Nanobody design against a Flavobacterium plasmid stabilization protein

The target is a plasmid stabilization system protein from an unclassified Flavobacterium: MVPKEIVWSTLSEIQFKTILEFYYYRNGNANYSMKFLSEVEDLLETLSKTPFIGRLTSNKFTRVIPVKKYLIFYEIRENTIEIVAFWDNRQDSEKRKVR

The starting nanobody, numbered sequentially along its chain, is: QVQLVESGGGPVEAGGSLRLSCAASGRTSRIKLMAWFRQAPGKEREFLSVLIVRVSLSSIADSVKGRFTMSRDPAKITVYLQMNGLKPEDTAVYYCAASDRYDSGGNPNPDDYDDWGQGTQVTVSS

This is the structural model for those sequences.
């Protein structure tokens, strides 16, 4: 009904920043990083209105939704959605905190 | 609202350097992008650079790449434009701009920026 507020954990902020920096150094400019930020923010706006669209993970309270080759792990609270991790899907799945 | 104040402009001889500053105040937590533009007399406003505030990463327009760089103070929302190898054609009013949105569509358009400084004059003499 009312859109939930998106909040980022310290870990997820670091993970997201690292991804954006990777594109910056690979490309020599911030253009793709800016485009990717826009795509993530559009997805999070959708998530704020429809929180249950992500797949429920094995721990039964963390959900996951893909964006490009990445996975966004999030948890639904009373008034917020907390982004808890941001992973490269092509990384070894054994390194992910939650499946 | 966001208030933007540019400084550091003035006269400079060709080949010289200037460092422009733009200090942001007010509701700065909403700022996602900061940009530099310039406008020479009788010309349209020209994009120079944009910085993503969240990660302090920037792009520079091809026309000034290699001579101009954009950076940010790590402790506050103040951005800089370092201008080296200045030429008379760099003479313009330089503007700082801010947006609370990212633009997914290519080169930044002035219409994508909601907040603007008053501008600072840069005059490059022969």
């Amino acid at each position: 009904m009312v859109p939930k507020e998106i909040v980022w954990s310290t870990l997820s902020e670091i993970q997201f920043k690292t991804i954006l920096e990777f594109y910056y150094y690979r490309n020599g400019n911030a253009n793709y990083s800016m485009k990717f930020l826009s795509e993530v923010e559009d997805l999070l706006e959708t998530l704020s209105k429809t929180p249950f669209i992500g797949r429920l993970t094995s721990n039964k309270f963390t959900r996951v939704i893909p964006v490009k080759k990445y996975l966004i792990f999030y948890e639904i609270r009373e008034n917020t959605i907390e982004i808890v991790a941001f992973w490269d899907n092509r990384q070894d799945s054994e390194k992910r905190k939650v499946r | 609202q966001v208030q933007l104040v540019e400084s550091g402009g003035g006269p400079v001889e060709a080949g010289g350097s200037l460092r422009l500053s733009c200090a942001a105040s007010g509701r700065t937590s909403r700022i996602k992008l900061m940009a530099w533009f310039r406008q020479a007399p009788g010309k349209e406003r020209e994009f120079l650079s944009v910085l993503i505030v969240r990660v302090s990463l920037s792009s520079i327009a091809d026309s000034v790449k290699g001579r101009f760089t954009m950076s940010r103070d790590p402790a506050k929302i103040t951005v800089y434009l370092q201008m080296n190898g200045l030429k008379p054609e760099d003479t313009a009013v330089y503007y700082c701009a801010a947006s609370d949105r990212y633009d997914s569509g290519g080169n930044p358009n002035p219409d994508d920026y909601d907040d603007w400084g008053q501008g600072t004059q840069v005059t490059v003499s022969s």

All structures and binding effects here are computational predictions, not experimental measurements.

Is there any binding benefit from I52→Y and R54→I in the binder's CDR2? None: together they are a large predicted liability. In the starting sequence, I52 rests against target A30, S33, M34 and L37, while R54 forms a salt bridge with target E13 and touches F16. The variant has no reliable pose. Tyrosine may be too bulky for the spot isoleucine fills, but either substitution could be responsible.

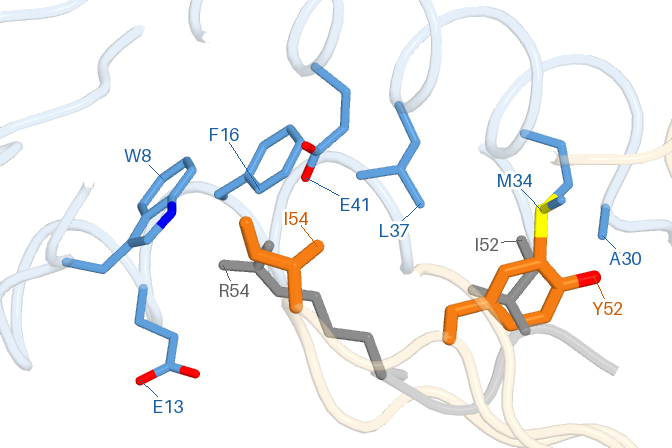
I52→Y and R54→I near target E13, F16, M34 and L37, with old side chains gray, new ones orange and target residues blue. Throughout, dashed lines are the polar contacts of just the one model drawn; some don't hold up in repeat predictions, and the text doesn't count them.

How does a variant with S58→Y in CDR2 and Y102→S in CDR3 compare with the starting sequence? It is predicted to bind more tightly, and becomes the parent sequence. Position 58 only grazes target Y24, N29 and A30 with either side chain. S102 keeps the tyrosine's contacts with target L37 and S38 and hydrogen bonds to E41, while binder I52 loses contact with L37. The new bond may help, but the contacts do not settle which substitution matters.

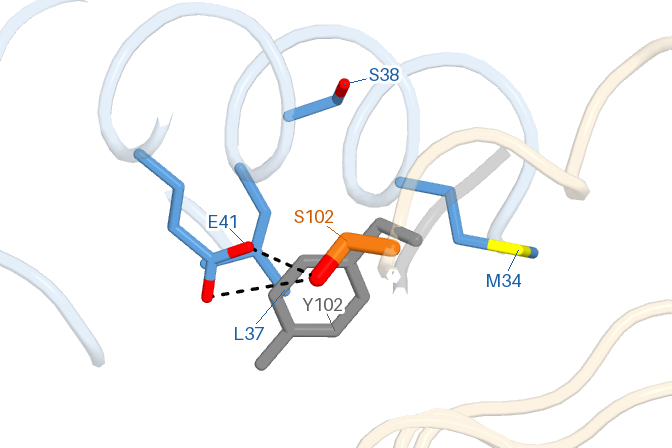
Y102→S beside target L37, S38 and E41.

Is it true that L33→M in CDR1, with I52→G, outperforms the parent sequence? No, it is predicted to underperform badly, with no dependable pose. Binder L33 and I52 both lie against target M34. Glycine removes one of those side chains entirely and methionine reshapes the other, which plausibly undoes the hydrophobic fit.

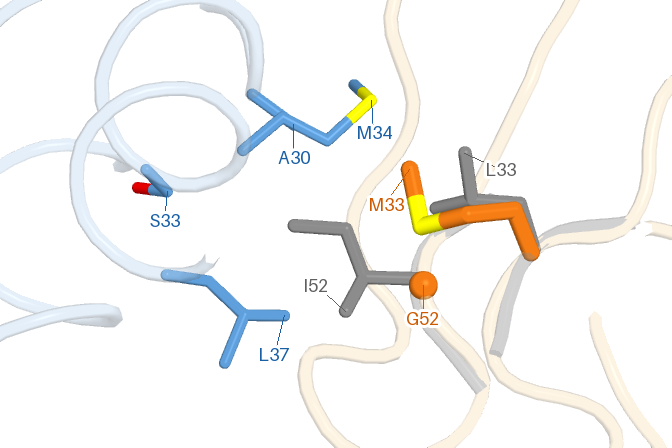
I52→G and L33→M, laid onto the parent's pose, near target A30, S33, M34 and L37.

How do Y58→F and G105→P alter the interaction? The modelled interaction is greatly diminished, and the binder cannot be placed with confidence. Y58 only brushes the target, as does CDR3's G105 near target N31 and M34, so lost contacts explain little. Proline may forbid a backbone shape that glycine allows, though the missing tyrosine hydroxyl could also matter.

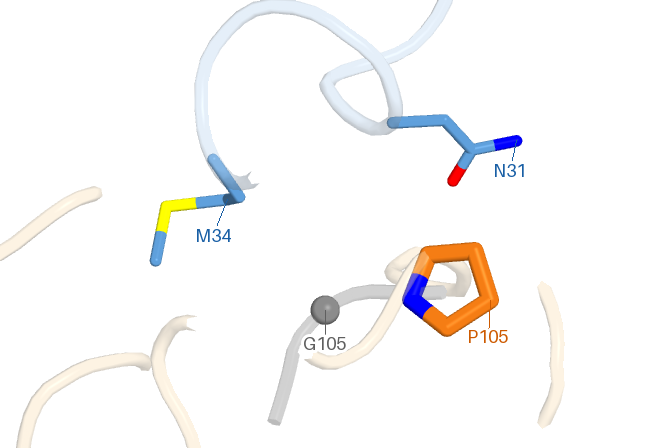
G105→P near target N31 and M34.

Should V55→Y and S59→H, both in CDR2, go into affinity maturation? No, they are predicted to undermine binding severely. In the parent, V55 sits against target K17 and L20, and S59 hydrogen bonds to target N31 and the backbone of A30 and N31. No trustworthy pose remains, perhaps because rings fit poorly where these small side chains sit.

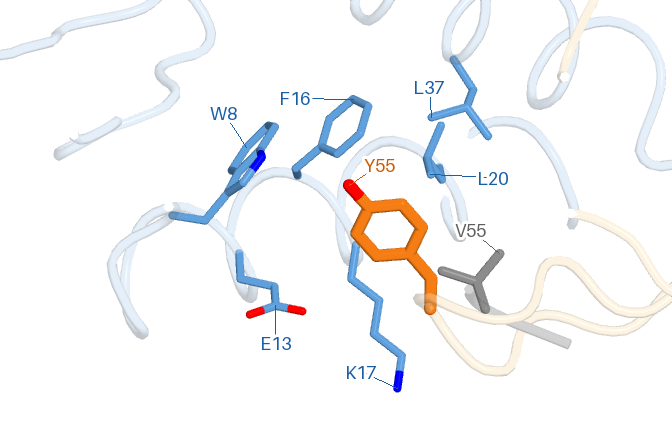
V55→Y near target F16, K17 and L20.

Does binding gain anything from R54→L with L57→P? No, the prediction is a heavy loss, with no settled pose. The parent's R54 touches target W8 and F16 and pairs with E13, while L57 lies along target L20, E21 and Y24. Proline shortens that hydrophobic side chain and constrains the CDR2 backbone, but this pair alone cannot separate the two effects.

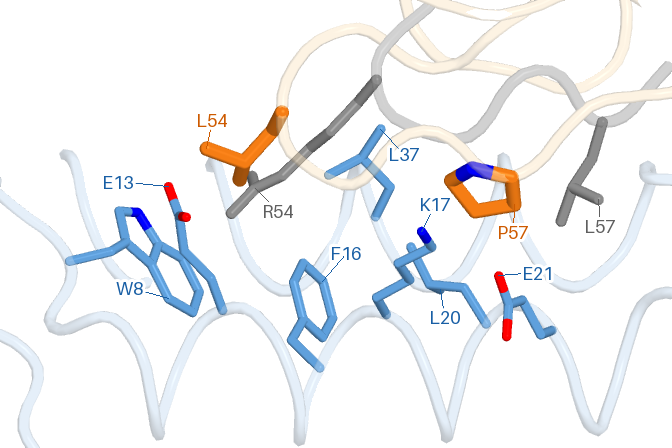
R54→L and L57→P near target E13, F16, L20 and E21.

How does the variant with R54→N and, in CDR3, D103→S bind? It is predicted to bind more weakly than the parent. N54 gives up arginine's contacts with target W8, E13 and F16 and only skims K17. Position 103 stays at the edge of target S38, and binder Y58 gains a backbone hydrogen bond with target A30. A short polar residue may offer too little at 54, although S103 could share the cost.

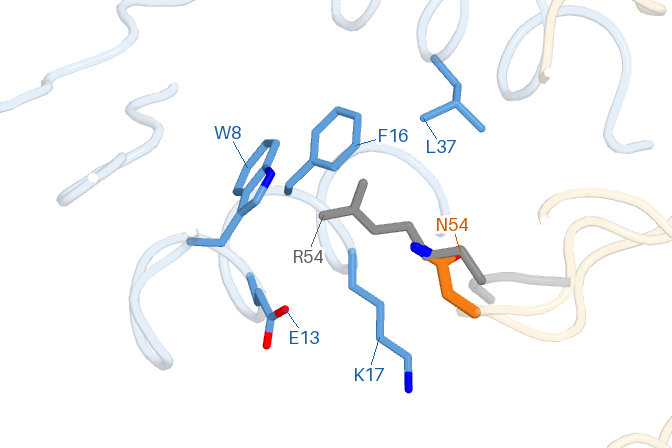
R54→N near target W8, E13, F16 and K17.

Does R54→L combined with S102→Y outperform the parent? Yes, it is predicted to do so, and it becomes the parent sequence, retaining Y58. L54 trades arginine's contacts for one with target K17, whose long hydrocarbon stem can suit a leucine. The restored Y102 lies across target L37, S38 and E41, and binder I52 regains L37. Neither the E13 salt bridge nor serine's bond to E41 appears essential, and proline now looks the likelier problem in the earlier pairing of R54→L with L57→P.

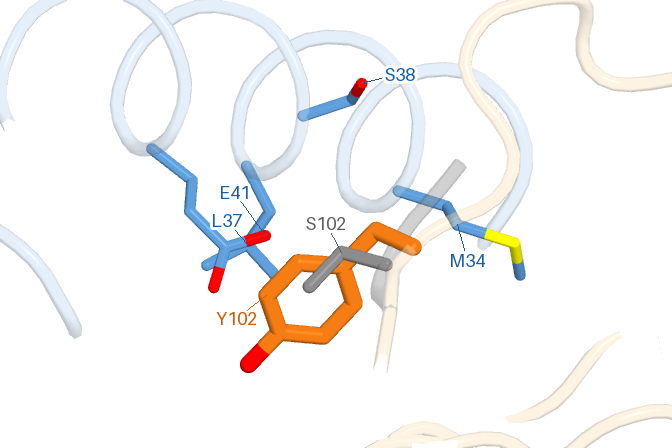
S102→Y beside target L37, S38 and E41.

What do Y58→P and D103→S do to the interaction? They diminish it in the model. P58 makes a backbone hydrogen bond to target Y24, but neighboring binder S59 loses its bonds to target N31. D103, which in this parent rests on target M34, becomes a serine that hardly reaches M34 or K35. Either loss could outweigh the new bond.

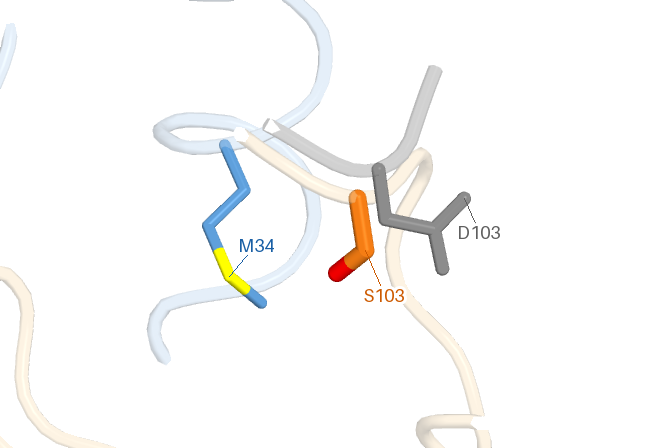
D103→S beside target M34.

Are V53→F in CDR2 and P108→K in CDR3 worth taking forward? They are optional, since predicted binding is about the same, and the parent is kept. Position 53 has no lasting target contact with either residue, and K108 merely grazes target N31. Binder I52 loses its contact with target S33 at no evident cost. Both substitutions are peripheral, which probably explains the tolerance.

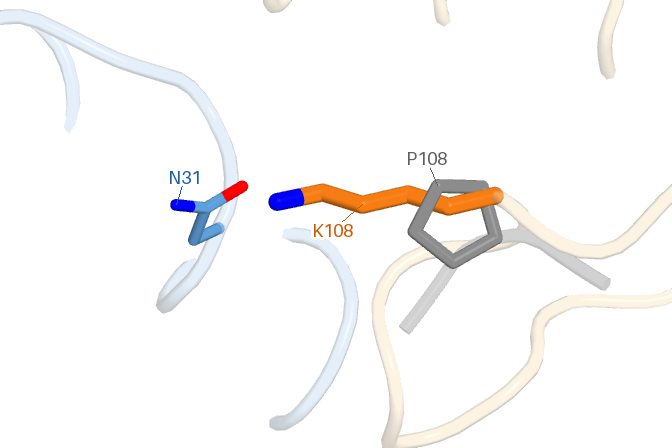
P108→K near target N31.

Is there a benefit from S56→N with Y58→P in CDR2? No, the pair is a predicted liability. Position 56 stays clear of the target, while P58 touches target Y24 and bonds to it through the backbone. Binder S59 now leans on target A30 but loses its hydrogen bonds to the backbone of A30 and N31. Both P58 variants disturb S59, suggesting that proline misaligns its neighbor.

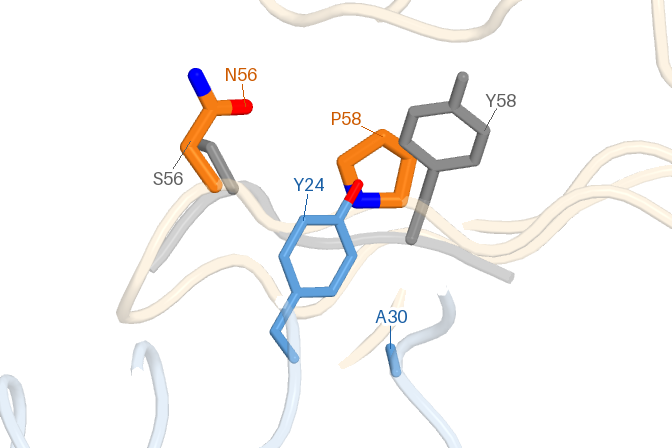
Y58→P and S56→N near target Y24 and A30.

How does binding compare with the parent's after K32→G in CDR1 and Y58→W? It is predicted to be far weaker, with no credible pose. Glycine removes the salt bridge from binder K32 to target E41, and tryptophan adds bulk where Y58 only brushes target Y24, N29 and A30. The lost charge pair is a plausible cause, though it is not tested alone.

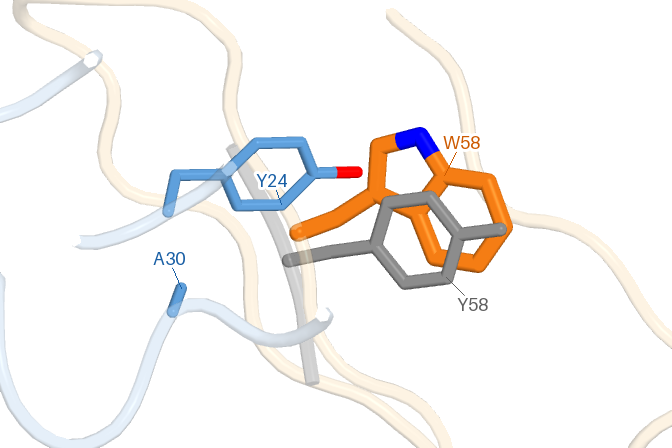
Y58→W near target Y24 and A30.

Would L33→G with L54→G beat the parent? No, it falls far short in the prediction, and its position on the target is uncertain. Binder L33 covers target M34 and L54 meets target K17. Two glycines strip hydrophobic surface from both places and probably loosen the loops as well.

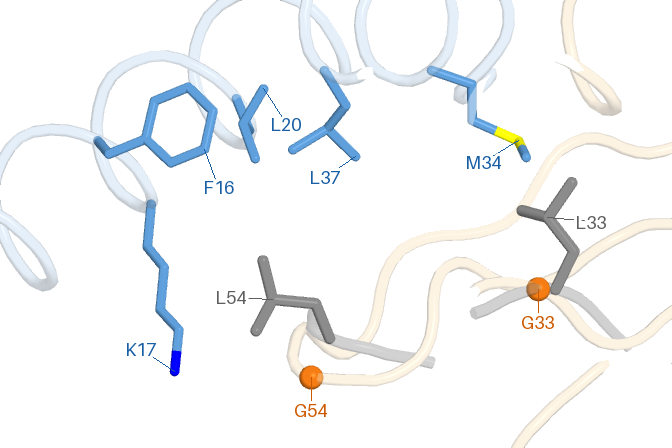
L54→G and L33→G near target K17 and M34.

How is the interaction affected by S59→G and, in CDR3, S104→I? It is sharply diminished in the model, leaving no reliable pose. Glycine lacks the hydroxyl that S59 offers to target A30 and N31. Isoleucine also puts a branched hydrophobic group where S104 just reaches target K35 and S38. The missing hydroxyl seems the more direct explanation, but both may contribute.

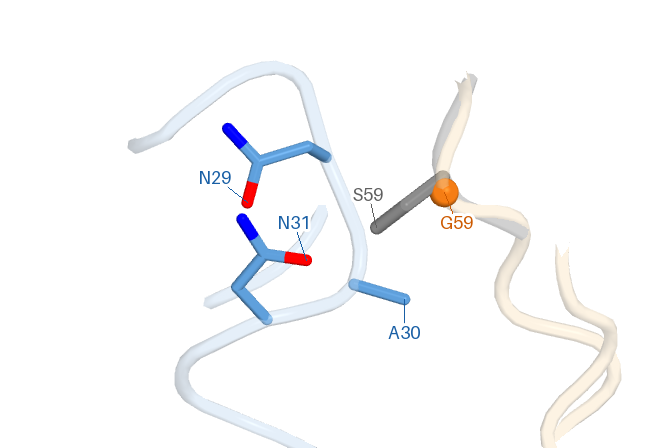
S59→G, laid onto the parent's pose, near target N29, A30 and N31.

Should S59→L and S104→R be carried forward? No, they are predicted to undermine binding, and the pose shifts. L59 rests on target Y24 in place of serine's hydrogen bonds, and R104 grazes target N31. Binder V55, L57 and I60 find new contacts with target F16, K17 and Y24, respectively, while binder V50, I52 and L54 lose theirs with M34, S33 and K17. The serine may be what holds CDR2 in register.

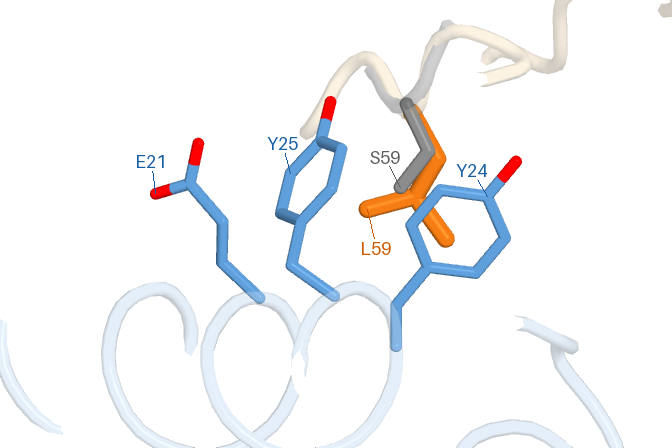
S59→L, with the parent binder laid onto the new pose, near target E21, Y24 and Y25.

Do K32→R and Y102→H bring any binding benefit? None: they carry a predicted cost. R32 keeps the positive charge but scarcely reaches target E41, so lysine's salt bridge is gone. H102 retains contact with target L37, S38 and E41 and adds a hydrogen bond to E41. That bond apparently cannot make up for the lost salt bridge, the smaller ring, or both.

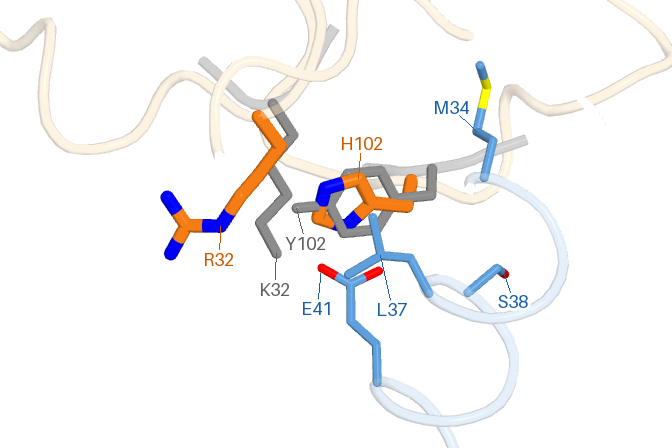
Y102→H and K32→R near target L37, S38 and E41.

How does the variant with L57→Y and D103→N bind relative to the parent? It is predicted to bind more tightly, and becomes the parent sequence. In the outgoing parent, L57 contacts target E21 and Y24, and the tyrosine extends that coverage to L20. N103 rests on target M34 as aspartate did, but without a charge. Both changes could suit these partly hydrophobic surfaces.

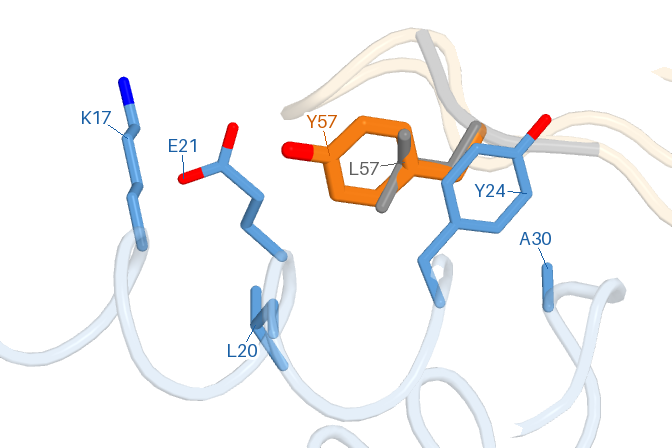
L57→Y beside target L20, E21 and Y24.

Is it true that Y57→L with P108→K improves on this parent? No, it is predicted to underperform. Leucine loses target L20, and binder I52 loses target A30, although binder L54 picks up target F16. K108 again only grazes target N31. Since P108→K belonged to a neutral pair earlier, the loss probably comes from removing the tyrosine.

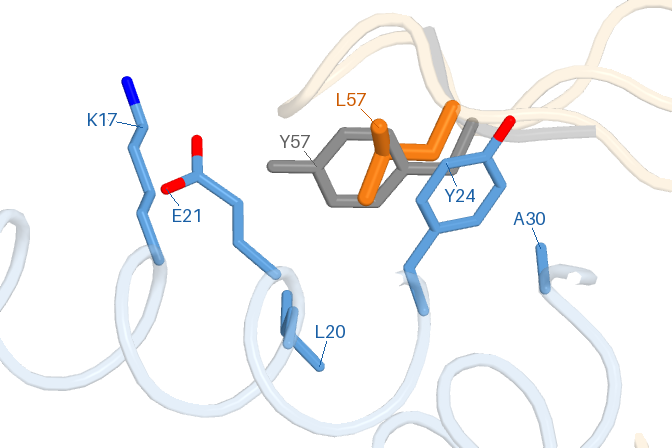
Y57→L near target K17, L20, E21 and Y24.

How do Y57→L and N103→S change the interaction? The predicted interaction is diminished. The contacts from binder position 57 to target L20 and from binder I52 to target A30 disappear again, and S103 leaves target M34 and only brushes S38. This supports tyrosine at 57, though serine at 103 may add to the loss.

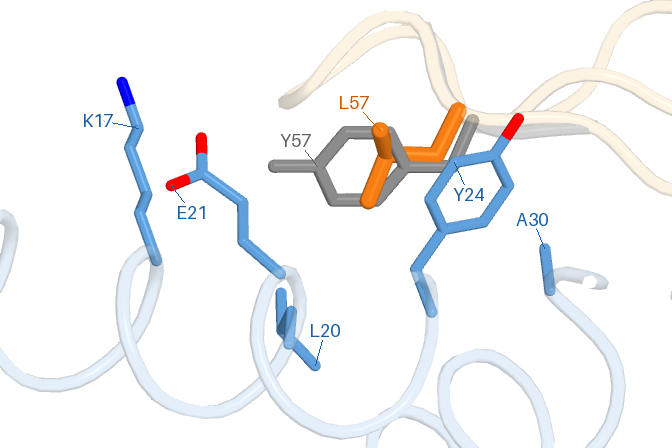
Y57→L alongside target L20, E21, Y24 and A30.

The best design overall carries R54→L, L57→Y, S58→Y and D103→N. It is predicted to bind far better than the starting nanobody, with moderate confidence in the modelled interface. Its sequence is: QVQLVESGGGPVEAGGSLRLSCAASGRTSRIKLMAWFRQAPGKEREFLSVLIVLVSYYSIADSVKGRFTMSRDPAKITVYLQMNGLKPEDTAVYYCAASDRYNSGGNPNPDDYDDWGQGTQVTVSS

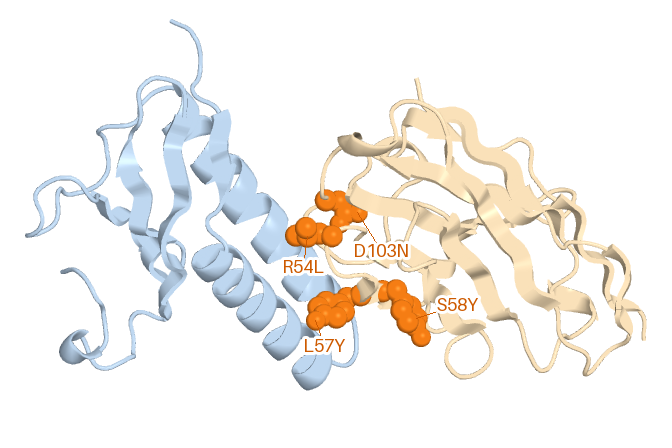
The final complex, with the target pale blue, the binder pale orange and side chains that differ from the start as orange spheres.

On this largely helical face of the target, the predictions favor hydrophobic cover for target M34, supplied by binder L33, V50 and I52, with I52 also reaching A30, S33 and L37. They favor tyrosine at binder 102 across target M34, L37, S38 and E41, with N103 beside it on M34. Along the target's K17 to Y24 stretch, they favor aliphatic L54 and V55 against K17 and an aromatic Y57 spanning L20, E21 and Y24.

Two polar anchors appear worth keeping: lysine at binder 32 for the salt bridge to target E41, and serine at 59 for hydrogen bonds to target A30 and N31. Binder Y58 bonds to target A30 through its backbone in the final model, though the contacts do not explain a preference for its side chain.

The predictions disfavor glycine in place of contact residues, proline at binder 57, 58 or 105, rings at 52, 55 or 59, and serine at 103. Because every substitution was tried in a pair, these preferences are inferences, and they are strongest where several variants agree.